Researcher: The starting design is a 94-residue minibinder against the SynChlorMet cassette protein ScmD from Methanomicrobiaceae.

Target: MTNADIKPVQNPQIIFREEFDDWAILFDPDTGEAYGLNPTGAWVWKLLDGKNSIEEICESIRGAFSDVPAGSPAEITTFIDELVEKGFAGQDVTPHGTG

Starting design: SEEEEEAEEEVEILIRKVRIIIKIARKALSVHNPGSDKERLKNLIEIFKRILKRLKKYINDPTVSARLKEALKRLYDEIEEIKEEYEEIVEKLQ

This is the structural model for those sequences.
Amino acid sequence: MTNADIKPVQNPQIIFREEFDDWAILFDPDTGEAYGLNPTGAWVWKLLDGKNSIEEICESIRGAFSDVPAGSPAEITTFIDELVEKGFAGQDVTPHGTG
Amino acid sequence: SEEEEEAEEEVEILIRKVRIIIKIARKALSVHNPGSDKERLKNLIEIFKRILKRLKKYINDPTVSARLKEALKRLYDEIEEIKEEYEEIVEKLQ
């Protein structure tokens, strides 16, 4: 498995609420779990559309938060892995053509 | 006045947002997992602190009606209670 092939995608059942100062909440209504996201985490979440590789996500964050230390690729990867492990996101390894 | 109308519109939006957040936060407390991600719980606590600050702003705003201030004060107490419960959970996590 290579990071270049992984394009993570949100679980559509997860409720995303952008709250104050670009902080956000993820809520899983099936499990009842709620997760707080700082602005960087909220930005990562918005890019989990199955069309962005982890590298592309990291580049987008660097452009969006130039005056805040950008998360390292390792930190962003760890965060995404946590989301996948908890069922908030999935890995879309190879999108097949829809016909 | 125009200032009173603007403040009341902002307050009503805030009240609706906070009520939803309270429902989510209380549900999450009722199903709390001991293996919960400490970092994400700390982020929730930070969100609660920001809510308390905004609620306090309007509670102290003379352009906000007494009726809306009563609702804001009740929400303030609820969020403060919830925040304390989450803080206790975070303190127990390693």

How does it sit?

Modeller: Two helices and their connecting loop lie across the target's strands. Binder I21, I24, L44 and I47 cover a hydrophobic surface that includes target W23, I25, F27 and A34. Binder K17 forms a salt bridge with target E19, as do binder R50 and R54 with target D21. All structures and outcomes here are computed, not measured. Each trial is compared with the parent, the best design so far.

Researcher: Binder I51 rests against target F20. Assess whether I51→R damages predicted binding.

Modeller: It does; predicted binding suffers badly. The arginine keeps that contact and pairs with target E19, but binder R54 loses its bridge to target D21. The new ion pair may not repay the cost of putting a charge in a hydrophobic spot.

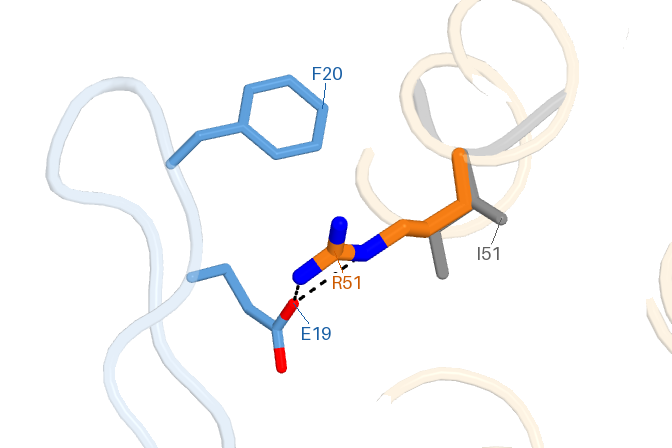
I51→R beside target E19 and F20, with the old side chain gray, the new one orange and target residues blue. Only one of the repeated predictions is pictured each time, with dashes for its possible hydrogen bonds; the text counts only contacts that most of the models share.

Researcher: Binder I20, I24 and A28 touch target R17, F27 and A34, respectively. Would I20→Q + I24→N + A28→M strengthen the modelled grip?

Modeller: No, the modelled grip is far weaker, with no reliable pose. Lost hydrophobic packing or crowding by methionine could be responsible.

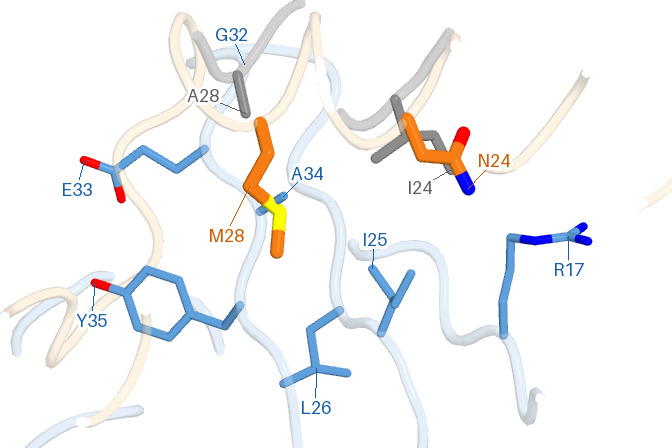
I24→N + A28→M, overlaid on the parent's pose near target R17, I25 and A34.

Researcher: Binder L14 touches target F20, binder K27 meets target F27 and G32, and binder I47 covers target W23, A24 and I25. Is L14→Y + K27→H + I47→Q predicted to be the better binder?

Modeller: No, it is predicted far worse, and it sits differently. The tyrosine has no stable contact, the histidine meets target A34, and the glutamine only grazes target F20 and D21. A polar residue at 47 may unseat the binder, though that edit is not isolated.

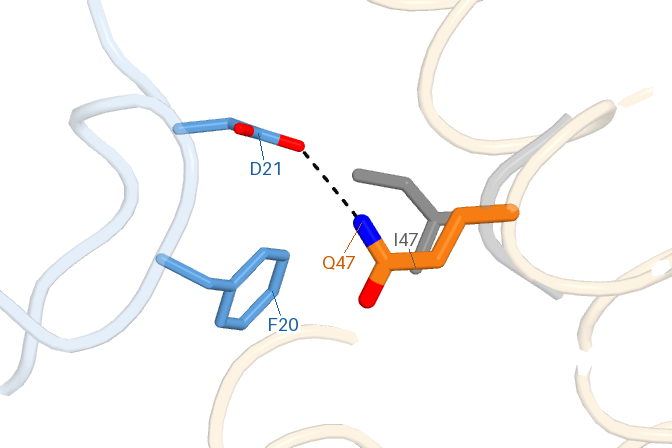
I47→Q near target F20 and D21, with the parent overlaid on the variant's pose.

Researcher: Binder I21 lies against target E19 and I25. Is I21→S neutral for predicted binding?

Modeller: No, it is predicted to be beneficial, and this becomes the parent. The serine hydrogen-bonds to target E19. Binder K17 gains hydrogen bonds with target R17 and E18 and contact with target F20, while binder N43 and L44 lose touch with target L37 and Y35, respectively. A small hydroxyl probably suits the neighbouring carboxylate better than a hydrocarbon does.

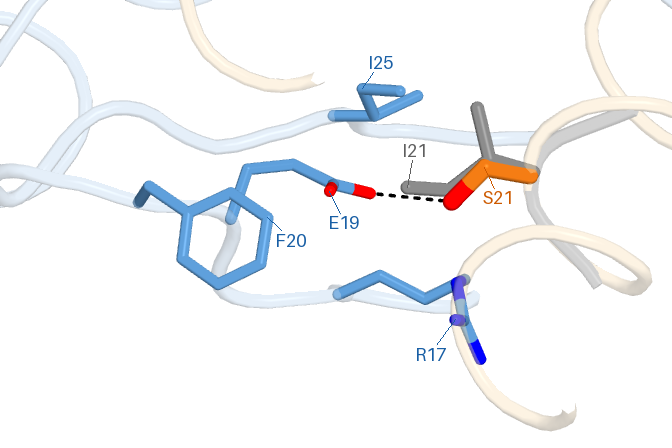
I21→S among target R17, E19, F20 and I25.

Researcher: Binder A28 touches target A34, binder D37 in the loop sits near the like-charged target E82, and binder R40 leans on target Y35. Assess whether A28→S + D37→N + R40→A damages predicted binding.

Modeller: It doesn't; predicted binding improves, and all three edits join the parent. The serine adds a hydrogen bond to the backbone of target A34. The asparagine touches target Y35 and hydrogen-bonds to target E82, the alanine still meets target Y35, and binder N43 regains target L37. Turning repulsion into a hydrogen bond plausibly helps, but no single edit can take the credit.

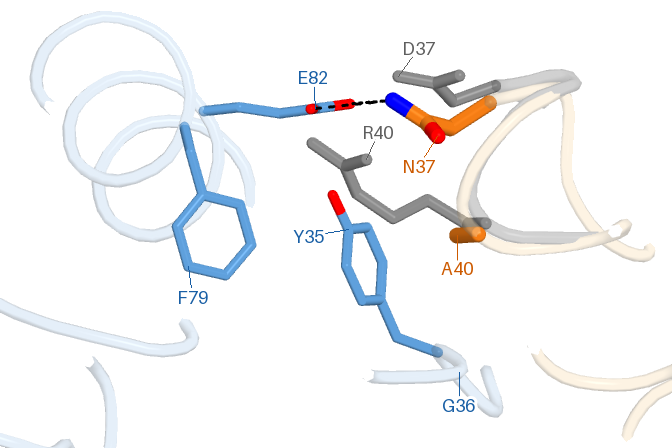
D37→N + R40→A near target Y35, F79 and E82.

Researcher: Binder I47, on the second helix, now contacts target E19, W23, A24 and I25. Would I47→T strengthen the modelled grip?

Modeller: No, it weakens the modelled grip sharply. Threonine keeps target E19 and I25 but loses target W23 and A24, probably being too short and polar for this patch.

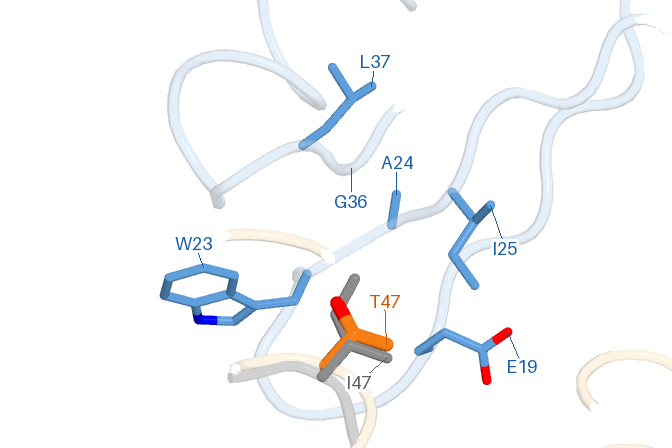
I47→T beside target E19, W23, A24 and I25.

Researcher: Binder L14 and R54 both touch target F20, while binder E39 has no regular partner. Is L14→M + E39→L + R54→Q predicted to bind better?

Modeller: No, it is predicted comparable, so the parent stays. Methionine and glutamine both reach target F20, and the leucine finds no lasting contact. That ring seems to accept different side chains at these positions.

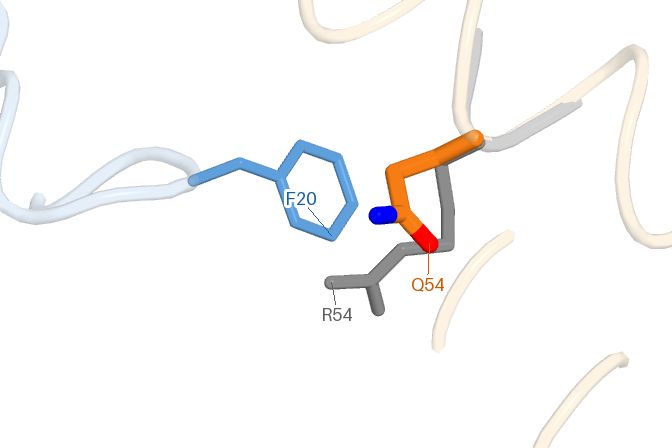
R54→Q beside target F20.

Researcher: Binder S21 hydrogen-bonds to target E19, and binder I47 covers the patch around target A24. Binder R50 lies on target W23 and bridges to target D21. Is S21→G + I47→V + R50→L expected to be neutral?

Modeller: No, it is predicted to be very detrimental. The glycine merely brushes target R17, the valine loses target A24, and the leucine touches target F20, D21 and W23 without a salt bridge. New backbone hydrogen bonds from binder S28 and G35 to target G32 and K86 apparently cannot offset those losses.

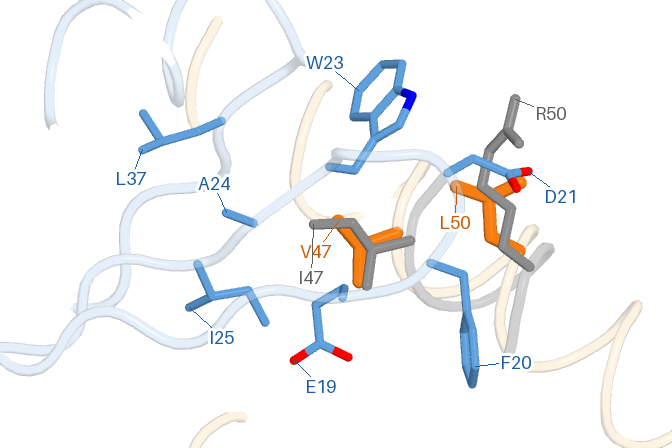
I47→V + R50→L near target D21, W23, A24 and I25.

Researcher: Binder I51 still rests on target F20. Assess whether I51→R damages predicted binding in the current parent.

Modeller: It does; predicted binding again suffers badly. The arginine pairs with target E19 but now leaves target F20. Binder K17 loses its hydrogen bond to target E18, although binder S28 gains one to target G32. Both trials suggest that this salt bridge is a poor substitute for hydrophobic packing.

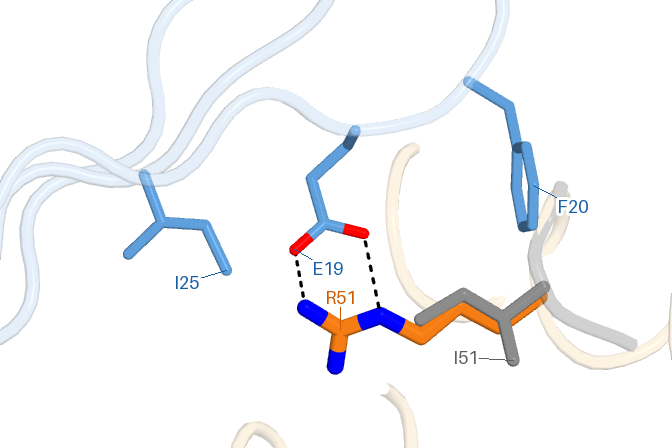
I51→R near target E19, F20 and I25.

Researcher: Binder N37 touches target Y35 and hydrogen-bonds to target E82. Would N37→V strengthen the modelled grip?

Modeller: No, the modelled grip weakens greatly, and the binder cannot be placed with confidence. Valine's side chain cannot donate that hydrogen bond, and its branching may also strain the loop.

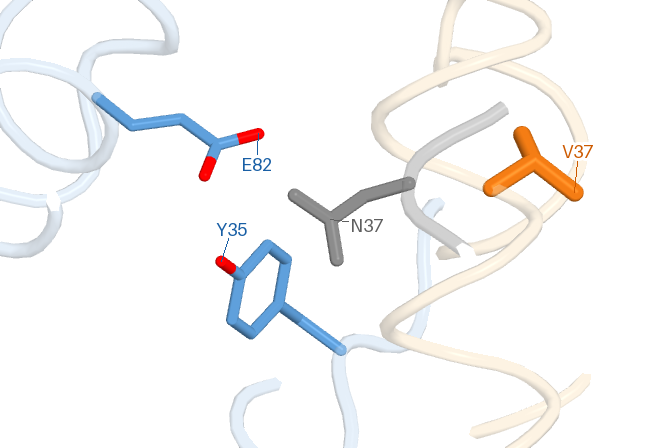
N37→V, overlaid on the parent's pose beside target Y35 and E82.

Researcher: Binder S21 bonds to target E19, binder I24 touches target R17 and F27, and binder E46 meets target W23. Is S21→E + I24→N + E46→R predicted to be the better binder?

Modeller: No, it is predicted much worse, with no dependable pose to explain why. The new glutamate might repel target E19, and asparagine probably covers target F27 poorly.

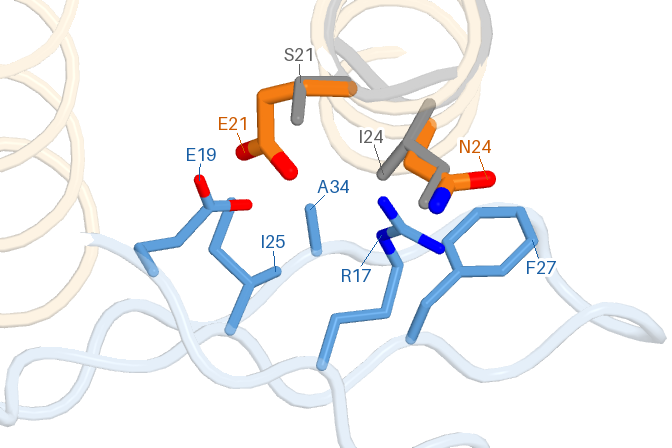
S21→E + I24→N, overlaid on the parent's pose near target R17, E19 and F27.

Researcher: Binder K17 and S28 hydrogen-bond to the target backbone at E18 and A34, and binder L44 covers target I25, A34 and G36. Is K17→L + S28→G + L44→A neutral for predicted binding?

Modeller: No, it is predicted to be highly detrimental, and the placement is uncertain. The edits remove hydrogen-bonding groups and hydrophobic bulk together, so either loss could matter.

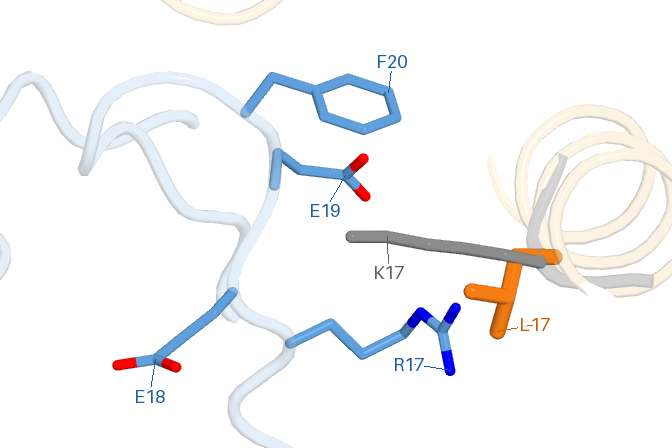
K17→L, overlaid on the parent's pose near target E18 and E19.

Researcher: Binder I24 meets target R17 and F27, binder L44 sits over target I25, and binder R50 pairs with target D21. Assess whether I24→R + L44→Q + R50→K damages predicted binding.

Modeller: It does; predicted binding falls steeply, and no convincing pose emerges. Lysine preserves the charge at 50, so the likelier problems are a polar residue at 44 and a positive charge beside target R17.

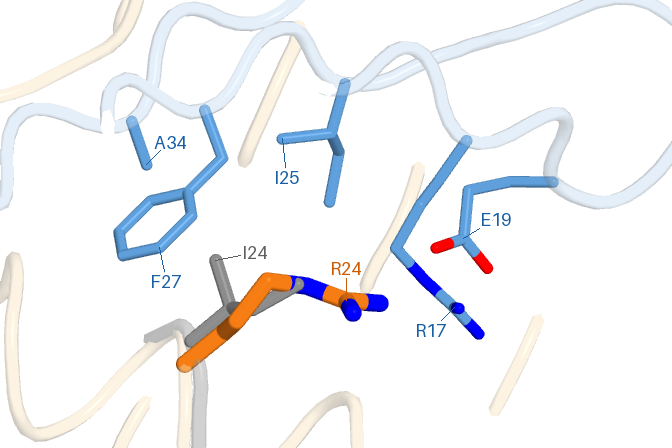
I24→R, overlaid on the parent's pose near target R17, I25 and F27.

Researcher: Binder N37 bonds to target E82, while binder I51 and R54 touch target F20. Would N37→V + I51→L + R54→W strengthen the modelled grip?

Modeller: No, the modelled grip is far weaker and the pose unresolved. N37→V does that on its own, so this says little about the other two edits.

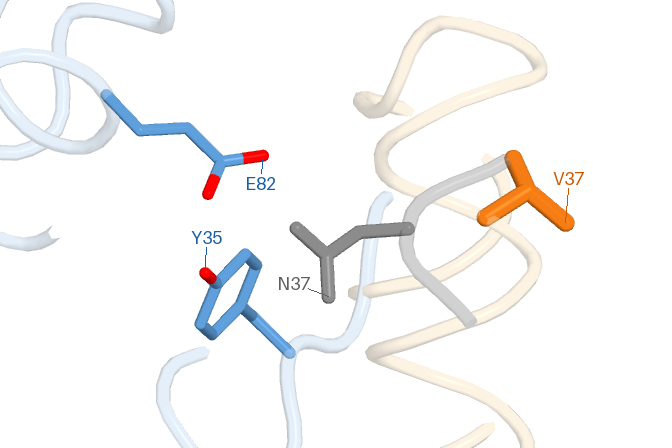
N37→V, laid onto the parent's pose near target Y35 and E82.

Researcher: Binder N43 touches target W23, G36 and L37, and hydrogen-bonds to that glycine's backbone. Is N43→Y predicted to be the better binder?

Modeller: No, it is predicted worse. Tyrosine keeps those neighbours but hydrogen-bonds to target N38 instead. The shorter link to the strand's backbone may hold the helix more precisely.

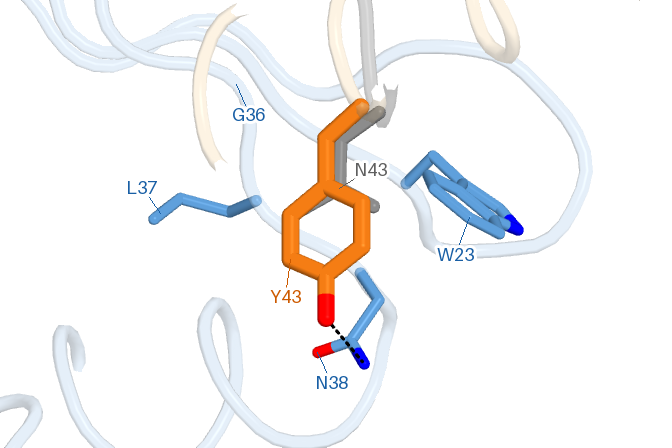
N43→Y among target W23, G36, L37 and N38.

Researcher: Binder S28, N37 and N43 hydrogen-bond to target A34, E82 and G36, respectively. Is S28→Q + N37→V + N43→P expected to be neutral?

Modeller: No, it is predicted to be severely detrimental, without a trustworthy pose. N37→V could account for that, though proline may also distort the second helix and glutamine may crowd target A34.

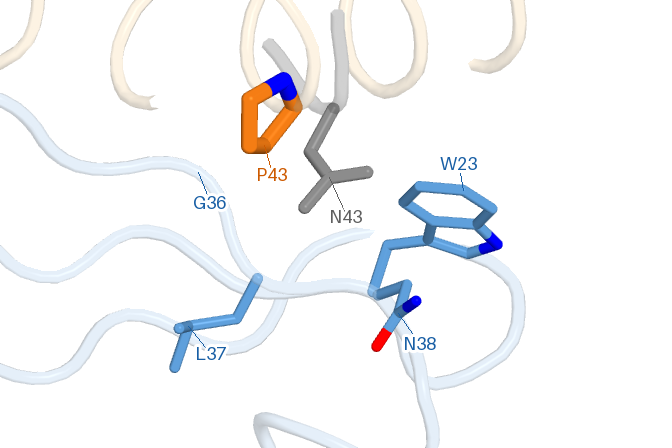
N43→P, overlaid on the parent's pose near target W23, G36 and L37.

Researcher: Binder E39, on the second helix, makes no consistent target contact. Assess whether E39→T damages predicted binding.

Modeller: It doesn't; predicted binding is about the same, and the parent is kept. Threonine finds no steady partner either, which probably explains the tolerance.

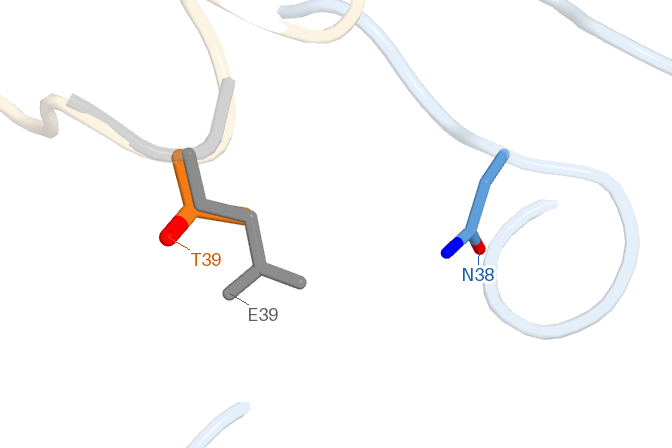
E39→T with target N38.

Researcher: Binder E39 remains unpartnered, binder L44 covers target I25, A34 and G36, and binder E46 touches target W23. Would E39→Q + L44→Y + E46→D strengthen the modelled grip?

Modeller: No, the modelled grip is much weaker, and the contacts cannot be assigned reliably. Since binder position 39 tolerates other edits, suspicion falls on an oversized tyrosine or an aspartate too short to reach target W23.

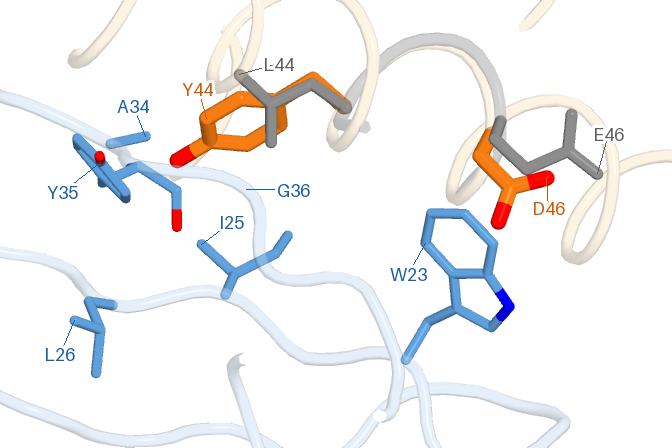
L44→Y + E46→D, overlaid on the parent's pose near target W23, I25, A34 and G36.

Researcher: Which design comes out best overall?

Modeller: The one carrying I21→S + A28→S + D37→N + R40→A. It is predicted to bind far better than the start, with a confidently modelled interface.

Final design: SEEEEEAEEEVEILIRKVRISIKIARKSLSVHNPGSNKEALKNLIEIFKRILKRLKKYINDPTVSARLKEALKRLYDEIEEIKEEYEEIVEKLQ

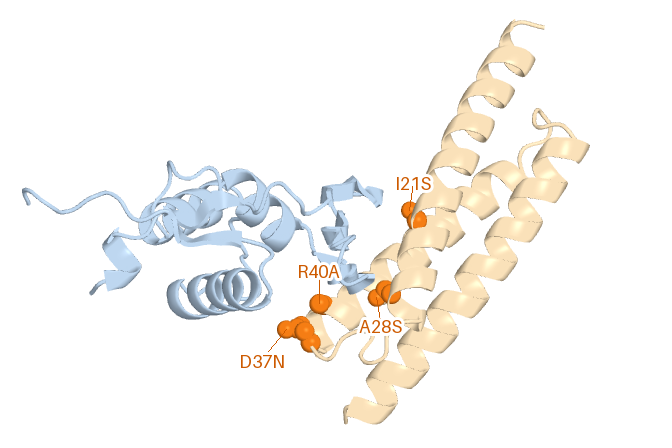
The final complex, with the target pale blue, the binder pale orange and side chains that differ from the start as orange spheres.

Researcher: What does this target want from a binder?

Modeller: The predictions favor close hydrophobic packing combined with short hydrogen-bonding side chains. Single edits support isoleucine at binder 47 over target W23, A24 and I25, and at binder 51 against target F20. They also support serine at binder 21 for target E19, and asparagines at binder 37 and 43 for target E82 and the backbone of target G36.

Combined edits point, less firmly, to aliphatic side chains at binder 24 and 44, serine at binder 28, lysine at binder 17, and arginine at binder 50 facing target D21. Binder 14, 39 and 54 appear more forgiving.

The predictions disfavor a smaller polar residue at binder 47, arginine at 51, valine at 37 and tyrosine at 43, and probably acidic side chains facing target E19 or E82.